# Designing a minibinder against an Hpt domain-containing protein

The target is an Hpt domain-containing protein from a Flavobacteriales bacterium, possibly a single domain of it: MDNAFQQGPVMPVTDLSYLNDLSGGDPAFVVEMIDLFNDKIPEYLQQLENHMLKQDWQEVKALAHTIKPNIDYMGIDNLKEVVRRIEKLAGEETETEEIPALLSKMKEVCSEAIQELRVEADKLR

The starting design is an 87-residue minibinder: VELLLRQLYYVRRRGFRSRRDRRWARRLIDEIVDVFEYKAELVSEEDRKAFEKELKKAKNTDDLEEAVQILKEVHDDLEEALEEARQ

Predicted structure:
């Protein structure tokens, strides 16, 4: 919460400002949203990989678009362009050989986000 | 889409009474419509057109409860149609 006093090389990847604005800081709601995100994101990443491996590019496009709000509402700004790129490449079915590396980056950042959010949820319980 | 729906239902439980809540609800409805439009591209042409018609109603109505009801019905029906299209 007090990021102004974290003066190290480690930067948080998430930001709960949006959810706090919507809920007026209701901790039960914020915890519920964190738990849902942490439950669904690994499932979405697995589905995204499965569609990519089958070269079901329209499925990849739609799923990437579905994931964007999850990224936005948890304030994961590092992934905004990555997800947008996946959606674009899949939808156009161009340069799709770039998508595996983009998905690998999504997995890495989402793993950090899940851990960070778990700590935040524990503070709010 | 689950995270968006949970937010909309949370705002709905507050009753859509304040101007702030109605703005949040309208924003969330519009975002859910957008996600459903993308998903509808994956179903049959006939089903896609039917979903798009319902989603346009949800987007254009000033009655927020009507919009929520449309989105609930589309959510269930669209998931069913997606499973059919993927077989």
């Amino acid at each position: 919460m007090d990021n102004a006093f974290q003066q190290g090389p480690v930067m948080p990847v998430t930001d709960l400002s949006y959810l706090n604005d919507l809920s007026g800081g209701d901790p039960a709601f914020v915890v519920e949203m964190i738990d849902l995100f942490n439950d669904k994101i690994p499932e979405y990443l697995q589905q995204l990989e499965n569609h990519m491996l089958k070269q079901d590019w329209q499925e990849v496009k739609a799923l990437a678009h579905t994931i964007k709000p999850n990224i936005d509402y948890m304030g994961i700004d590092n992934l905004k362009e990555v997800v947008r790129r996946i959606e674009k490449l899949a939808g156009e079915e161009t340069e799709t050989e770039e998508i595996p590396a983009l998905l690998s980056k999504m997995k890495e950042v989402c793993s950090e986000a899940i851990q960070e959010l778990r700590v935040e949820a524990d503070k709010l319980r | 889409v689950e995270l968006l729906l949970r937010q909309l239902y949370y705002v709905r439980r507050r009753g859509f009474r304040s101007r702030r809540d109605r703005r949040w609800a309208r924003r969330l409805i519009d975002e859910i419509v957008d996600v459903f439009e993308y998903k509808a591209e994956l179903v049959s042409e006939e089903d896609r057109k039917a979903f798009e018609k319902e989603l346009k109603k949800a987007k254009n109505t000033d009655d927020l409860e009507e919009a929520v009801q449309i989105l609930k019905e589309v959510h269930d029906d669209l998931e069913e149609a997606l499973e059919e299209a993927r077989q």

The site is almost entirely helical. Binder helix 1 lies across a largely hydrophobic surface that includes target Y18, L22, F29, M33, L36, F37 and Y73. Binder helix 2 runs from target D21 and L22 toward Q58, E59, K61, A62 and H65, while binder helix 4 also reaches target E59.

All structures here are generated by a model, and all effects on binding are predicted from them rather than measured. Each trial makes one or more swaps in the baseline, the best binder so far.

## Trial 1: D34P/L42Q/R86K

Predicted affinity with D34P/L42Q/R86K falls far below that of the starting design, which stays the baseline.

Binder D34 hydrogen-bonds to target H65, binder L42 rests against target Q58, E59 and A62, and binder R86 forms a salt bridge with target E59. None of the replacements holds a lasting contact. Proline may also distort helix 2, since it lacks a backbone amide hydrogen, but the effects of the swaps cannot be separated.

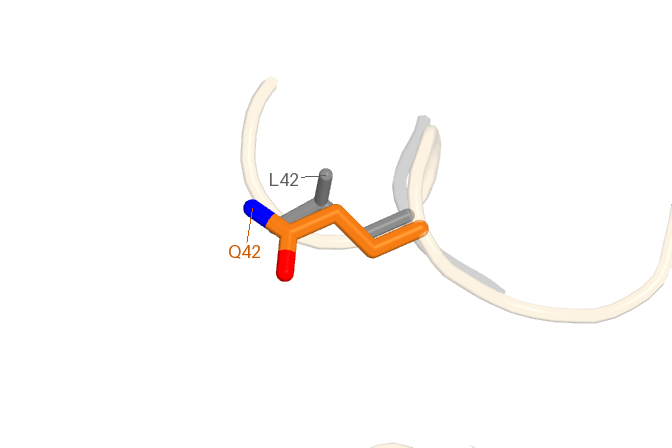
L42Q, with the old binder overlaid on the new pose, the old side chain gray and the new one orange; target residues, otherwise blue, are too distant to appear. The close-ups each come from a single predicted structure, whose polar contacts are dashed; the text goes by what most predictions agree on, which may be fewer bonds.

## Trial 2: R6Q

The sequence containing R6Q is predicted to bind about as tightly as the baseline, so the swap is not kept.

On helix 1, glutamine gives up arginine's salt bridge to target E32 and its contact with M33, retaining L36. The pose shifts, and binder Q7 trades its hydrogen bond to target Y18 for one to N70. This rearrangement may offset the lost charge pair.

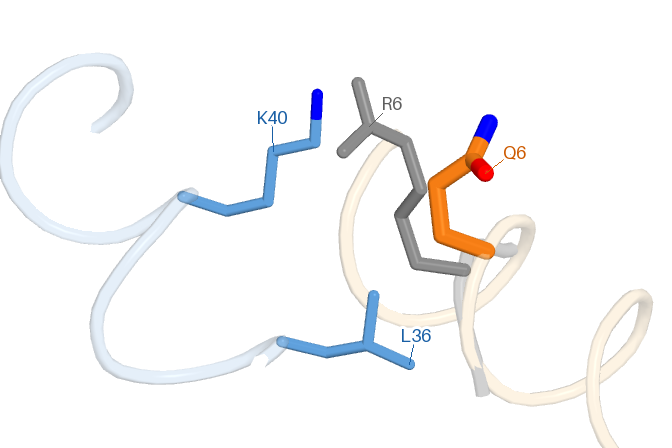
R6Q beside target L36 and K40, with the old binder overlaid on the new pose.

## Trial 3: R14L/E41G/R86G

R14L/E41G/R86G is predicted to be highly detrimental to binding, and the baseline stands.

Binder R14, on helix 1, loses its hydrogen bond to the backbone of target L22, a bond that a leucine side chain cannot make. The glycines remove salt bridges from binder E41 to target K61 and from binder R86 to target E59. Glycine also tends to destabilize helices, so both lost contacts and a looser fold may contribute.

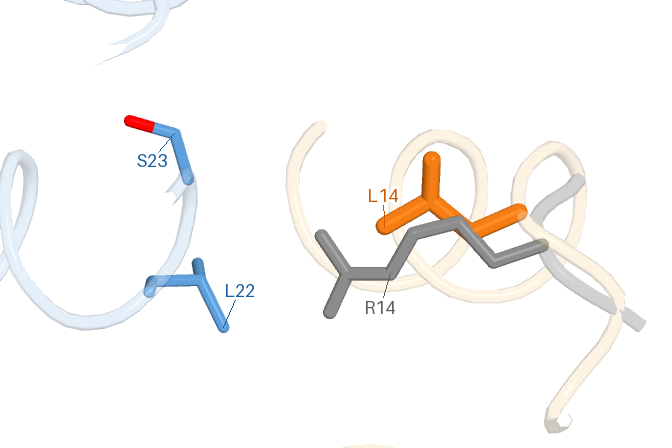
R14L beside target L22 and S23.

## Trial 4: Y38V

Put simply, Y38V makes the modelled binder stick more tightly, and this design becomes the baseline.

The helix 2 tyrosine lies against target K61 and H65 and hydrogen-bonds to target E87. Valine keeps H65, gives up the others and meets target A62. Elsewhere, binder E2 gains a hydrogen bond to target Y44. A compact nonpolar side chain may let the helix seat better, outweighing the lost bond.

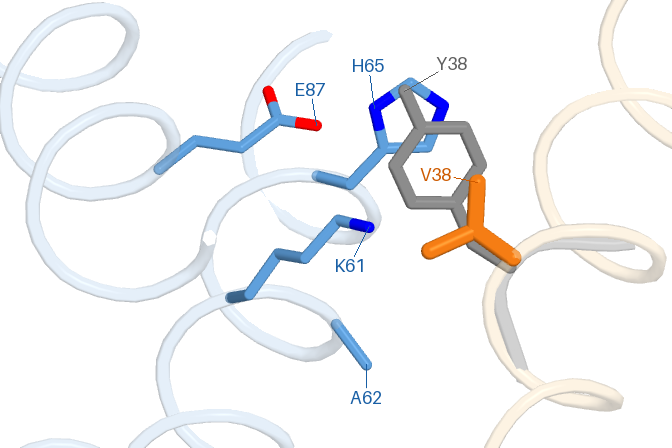
Y38V among target K61, A62, H65 and E87.

## Trial 5: K39E

With K39E, the binder is expected to bind about as tightly as before, and the baseline is unchanged.

Lysine and glutamate at this helix 2 position both only graze target T66, which probably explains why reversing the charge matters little. Binder E31 gains a hydrogen bond to target Y73 without evident benefit.

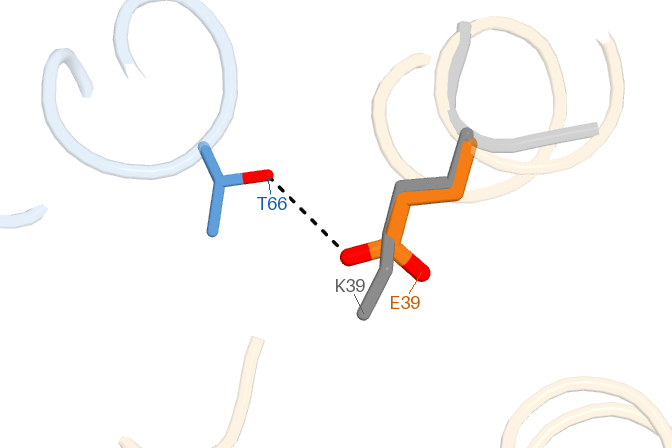
K39E near target T66.

## Trial 6: L42R

Against the baseline, L42R comes out worse in computed binding, so leucine stays.

Leucine spans target Q58, E59 and A62, whereas arginine engages only E59, with which it forms a salt bridge. Binder L3 also loses touch with target K40. This single swap suggests that leucine's broader fit is worth more here than an added charge pair.

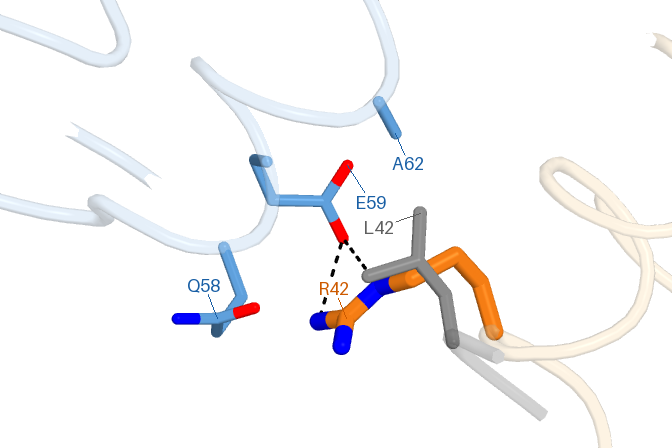
L42R beside target Q58, E59 and A62.

## Trial 7: L3I/V38F/L42V

Predicted affinity drops sharply with L3I/V38F/L42V, and the swaps are discarded.

At binder position 3, on helix 1, isoleucine keeps target M33, L36 and Y73 and adds N70, but loses F37 and K40. Binder F38 reaches target K61 again, restoring the bulk removed in trial 4. Binder V42, shorter than leucine, has no stable hold on the target. Any of these changes in shape could contribute, even though every side chain stays hydrophobic.

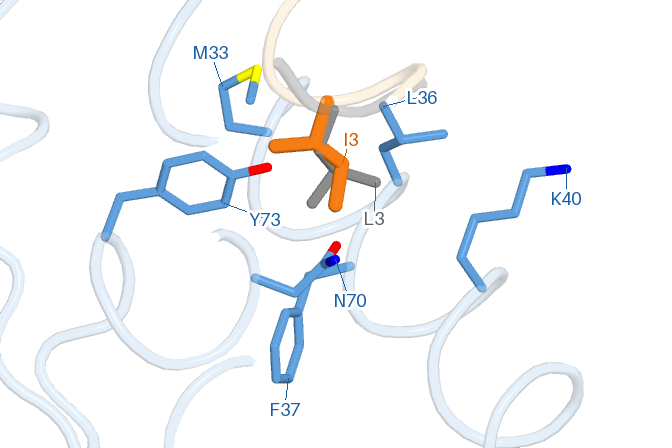
L3I among target M33, L36, F37, K40, N70 and Y73.

## Trial 8: L28I

The sequence containing L28I binds with essentially unchanged predicted tightness and is not carried forward.

Both isomers, on helix 2, merely brush target Y18 and L22. With so little contact, moving the branch point of the side chain probably has little to disturb.

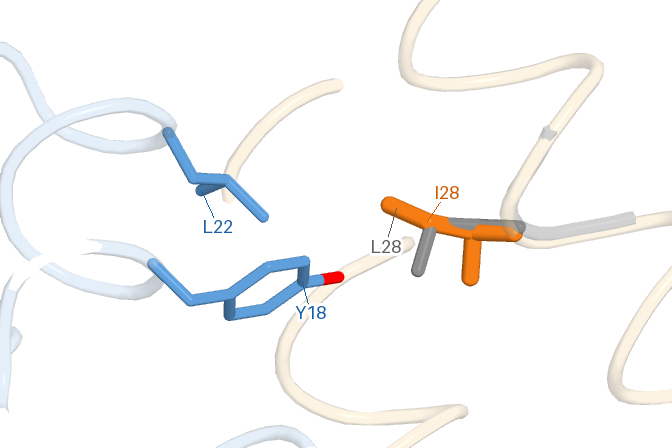
L28I near target Y18 and L22.

## Trial 9: L3F/W24I/E80A

L3F/W24I/E80A is predicted to benefit binding, and all three swaps join Y38V in the baseline.

Binder F3 keeps target M33, F37 and Y73 while exchanging L36 and K40 for N70 and M74, so its ring may fill this hydrophobic patch better. On helix 2, binder I24 retains target L22 but gives up tryptophan's contacts with Y18 and D21. Binder R27 now lies against target Y18 and hydrogen-bonds to it, perhaps using the vacated room. Binder position 80, on helix 4, makes no lasting contact before or after. No swap can be credited alone.

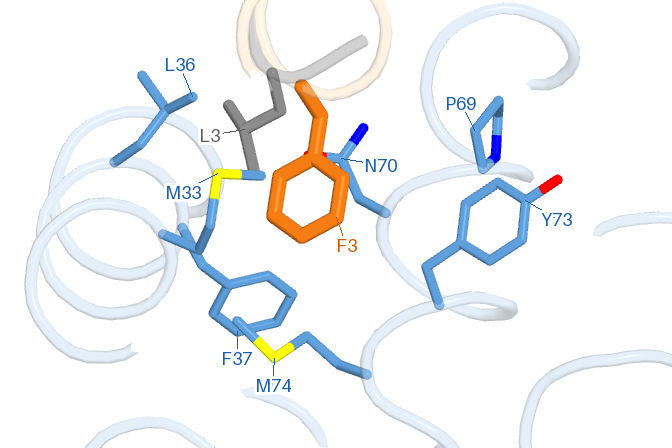
L3F among target M33, L36, F37, P69, N70, Y73 and M74.

## Trial 10: E31Q

In short, E31Q leaves the modelled binder sticking much as before, and the baseline holds.

Glutamate and glutamine at this helix 2 position both lean on target Y73 and hydrogen-bond to it. A tyrosine hydroxyl can pair with a carboxylate or an amide, so the charge appears unnecessary.

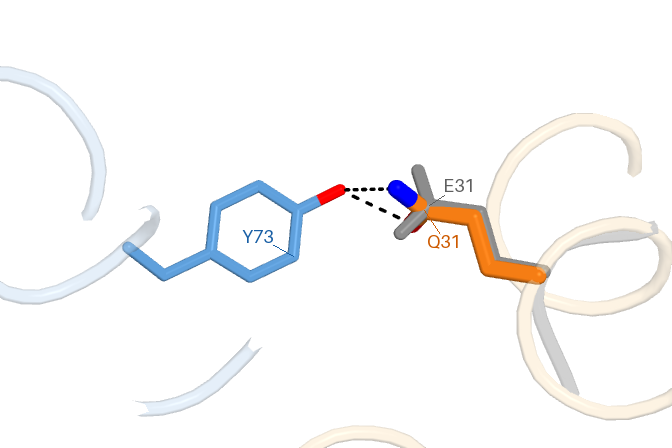
E31Q beside target Y73.

## Trial 11: D34N

With D34N, binding is expected to be about as tight, so aspartate remains.

Asparagine preserves the hydrogen bond to target H65 with a similar shape and no charge. The proline in trial 1 lost that bond, although it came with other swaps. A small polar side chain seems sufficient here.

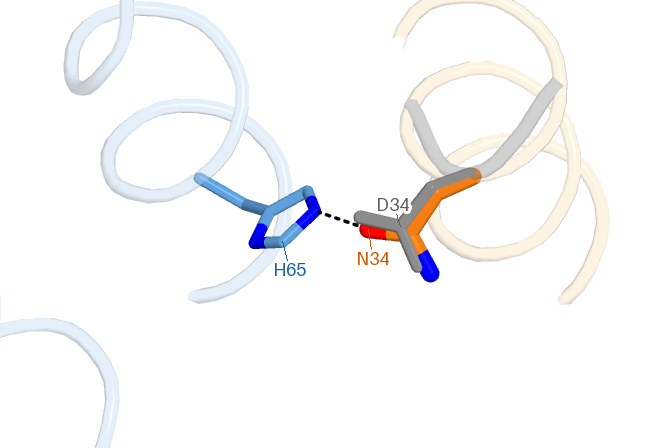
D34N beside target H65.

## Trial 12: R27I

The computed comparison puts R27I roughly level with the baseline, which stays in place.

Binder R27 hydrogen-bonds to target Y18 and Y73, while isoleucine only skims Y73. The contacts do not explain why this loss is tolerated. It does suggest that the new bond to target Y18 was not the main source of the gain in trial 9.

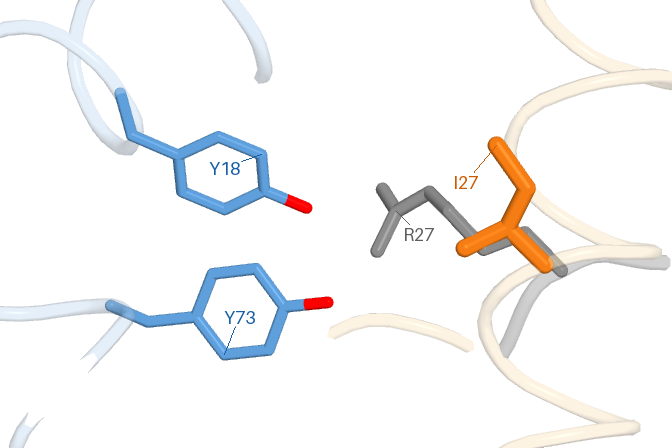
R27I near target Y18 and Y73.

## Trial 13: L4R/V35N/L42N

Predicted affinity is greatly diminished by L4R/V35N/L42N, and none of the swaps is kept.

Binder R4, on helix 1, still meets target P69 and Y73, but brings a charge to a largely nonpolar spot. On helix 2, binder V35 rests on target T66, whereas N35 only grazes target H65. Binder N42 loses leucine's contacts, and binder R14 loses its bond to the target backbone. Replacing nonpolar side chains with polar ones plausibly costs binding, with position 42 again a suspect.

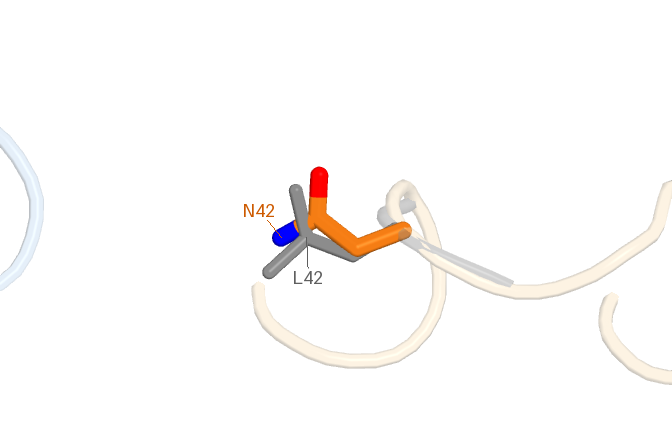
L42N, with the old binder overlaid on the new pose and no target residue near enough to draw.

## Trial 14: L28M

The sequence containing L28M is predicted to hold the target about as tightly, leaving the baseline as it is.

Leucine makes only glancing contact with target Y18, while the more flexible methionine settles against target Y73. Binder R27 meanwhile stops leaning on target Y18. Together with trial 8, this suggests that position 28 tolerates different nonpolar shapes.

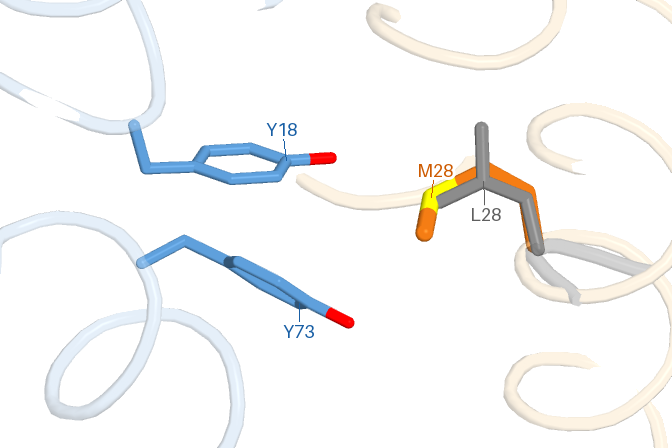
L28M near target Y18 and Y73.

## Trial 15: R6F/Y10H/E41Q

R6F/Y10H/E41Q is predicted to be roughly neutral for binding and is not adopted.

Binder F6 loses the salt bridge but lies against target E32, M33 and L36. Also on helix 1, binder H10 keeps tyrosine's contacts with target S23, D26 and F29, hydrogen-bonding to the S23 backbone instead of D26. Binder Q41 loses the salt bridge to target K61. These charge pairs appear dispensable, though gains and losses could be cancelling.

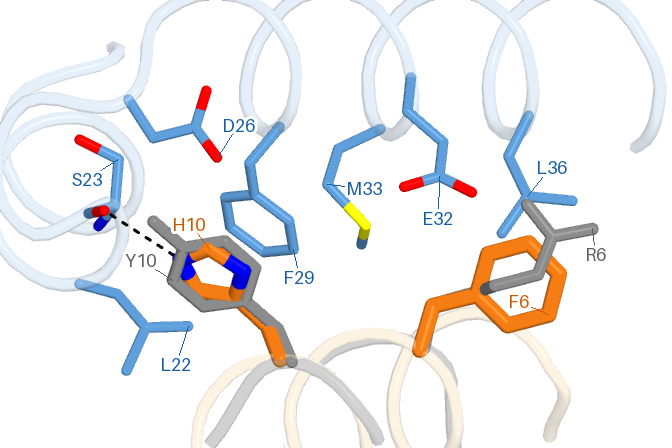
Y10H and R6F among target L22, S23, D26, F29, E32, M33 and L36.

## Trial 16: R20V

Put simply, R20V is predicted to leave the binder sticking much as before, so the baseline keeps arginine.

Binder R20, on helix 2, hydrogen-bonds to the backbone of target D21, and valine makes no lasting contact. The bond may be worth little because water can take its place at the edge of the site.

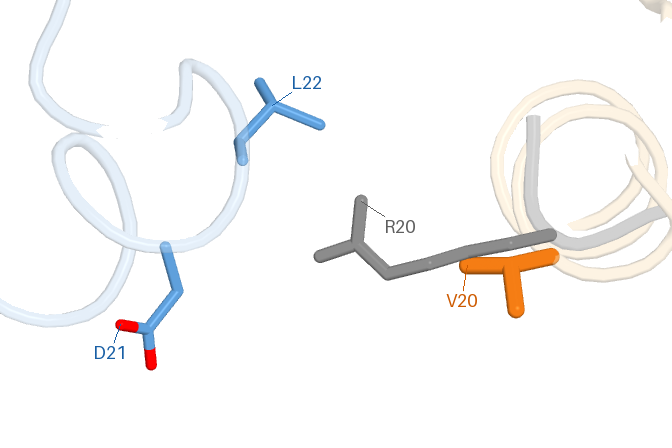
R20V near target D21 and L22.

## Trial 17: Q7A/R27K/D62E

With Q7A/R27K/D62E, the binder is expected to bind about as tightly, and the baseline is retained.

On helix 1, alanine gives up glutamine's hydrogen bond to target Y18 and only brushes target L22, F29 and M33. Binder K27 bonds to target Y73 but no longer to Y18. Binder position 62, in a loop, has no persistent contact either way. Hydrogen bonds to target Y18 again appear optional.

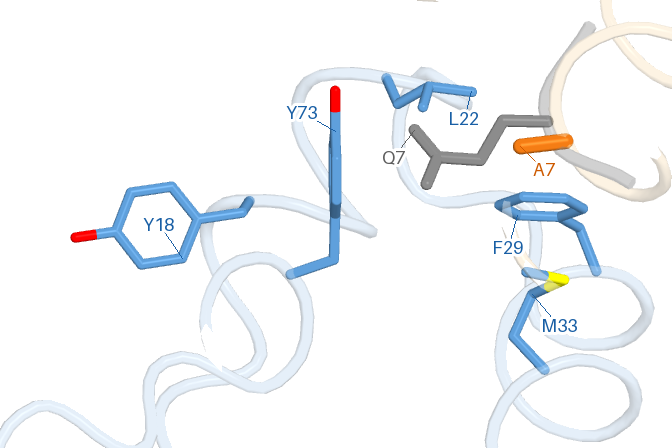
Q7A among target Y18, L22, F29, M33 and Y73.

## The resulting design

The best design comes from trial 9. It carries L3F/W24I/Y38V/E80A, is predicted to bind better than the start, and has a confidently modelled interface.

Its sequence is: VEFLLRQLYYVRRRGFRSRRDRRIARRLIDEIVDVFEVKAELVSEEDRKAFEKELKKAKNTDDLEEAVQILKEVHDDLEAALEEARQ

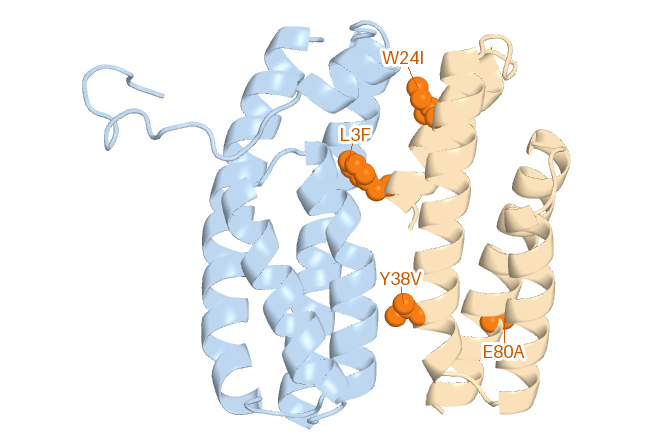
The whole final complex, with the target pale blue, the binder pale orange and the side chains that differ from the start as orange spheres.

## What this target wants from a binder

The predictions favor nonpolar side chains sized to their sites. The clearest evidence is on binder helix 2: valine rather than tyrosine at 38, against target A62 and H65, and leucine at 42, across target Q58, E59 and A62. Every design that replaces binder L42 fares worse, although only L42R isolates the effect.

Combined swaps give more tentative support to binder F3 in the patch around target M33, F37, Y73 and M74, and to nonpolar residues at binder positions 4, 24 and 35. Binder R14 and R86 are prudent to keep, since they change only in combinations that fare far worse.

Many polar contacts look negotiable. Binder positions 31 and 34 accept an acid or an amide, position 10 accepts tyrosine or histidine in the combination tried, and positions 6, 7, 20, 27 and 41 can lose polar bonds at little predicted cost. The predictions argue against a bulky ring at binder position 38 and a shorter or polar residue at 42. Less directly, they also disfavor proline or glycine within the binder's helices and polar groups in place of its nonpolar contacts.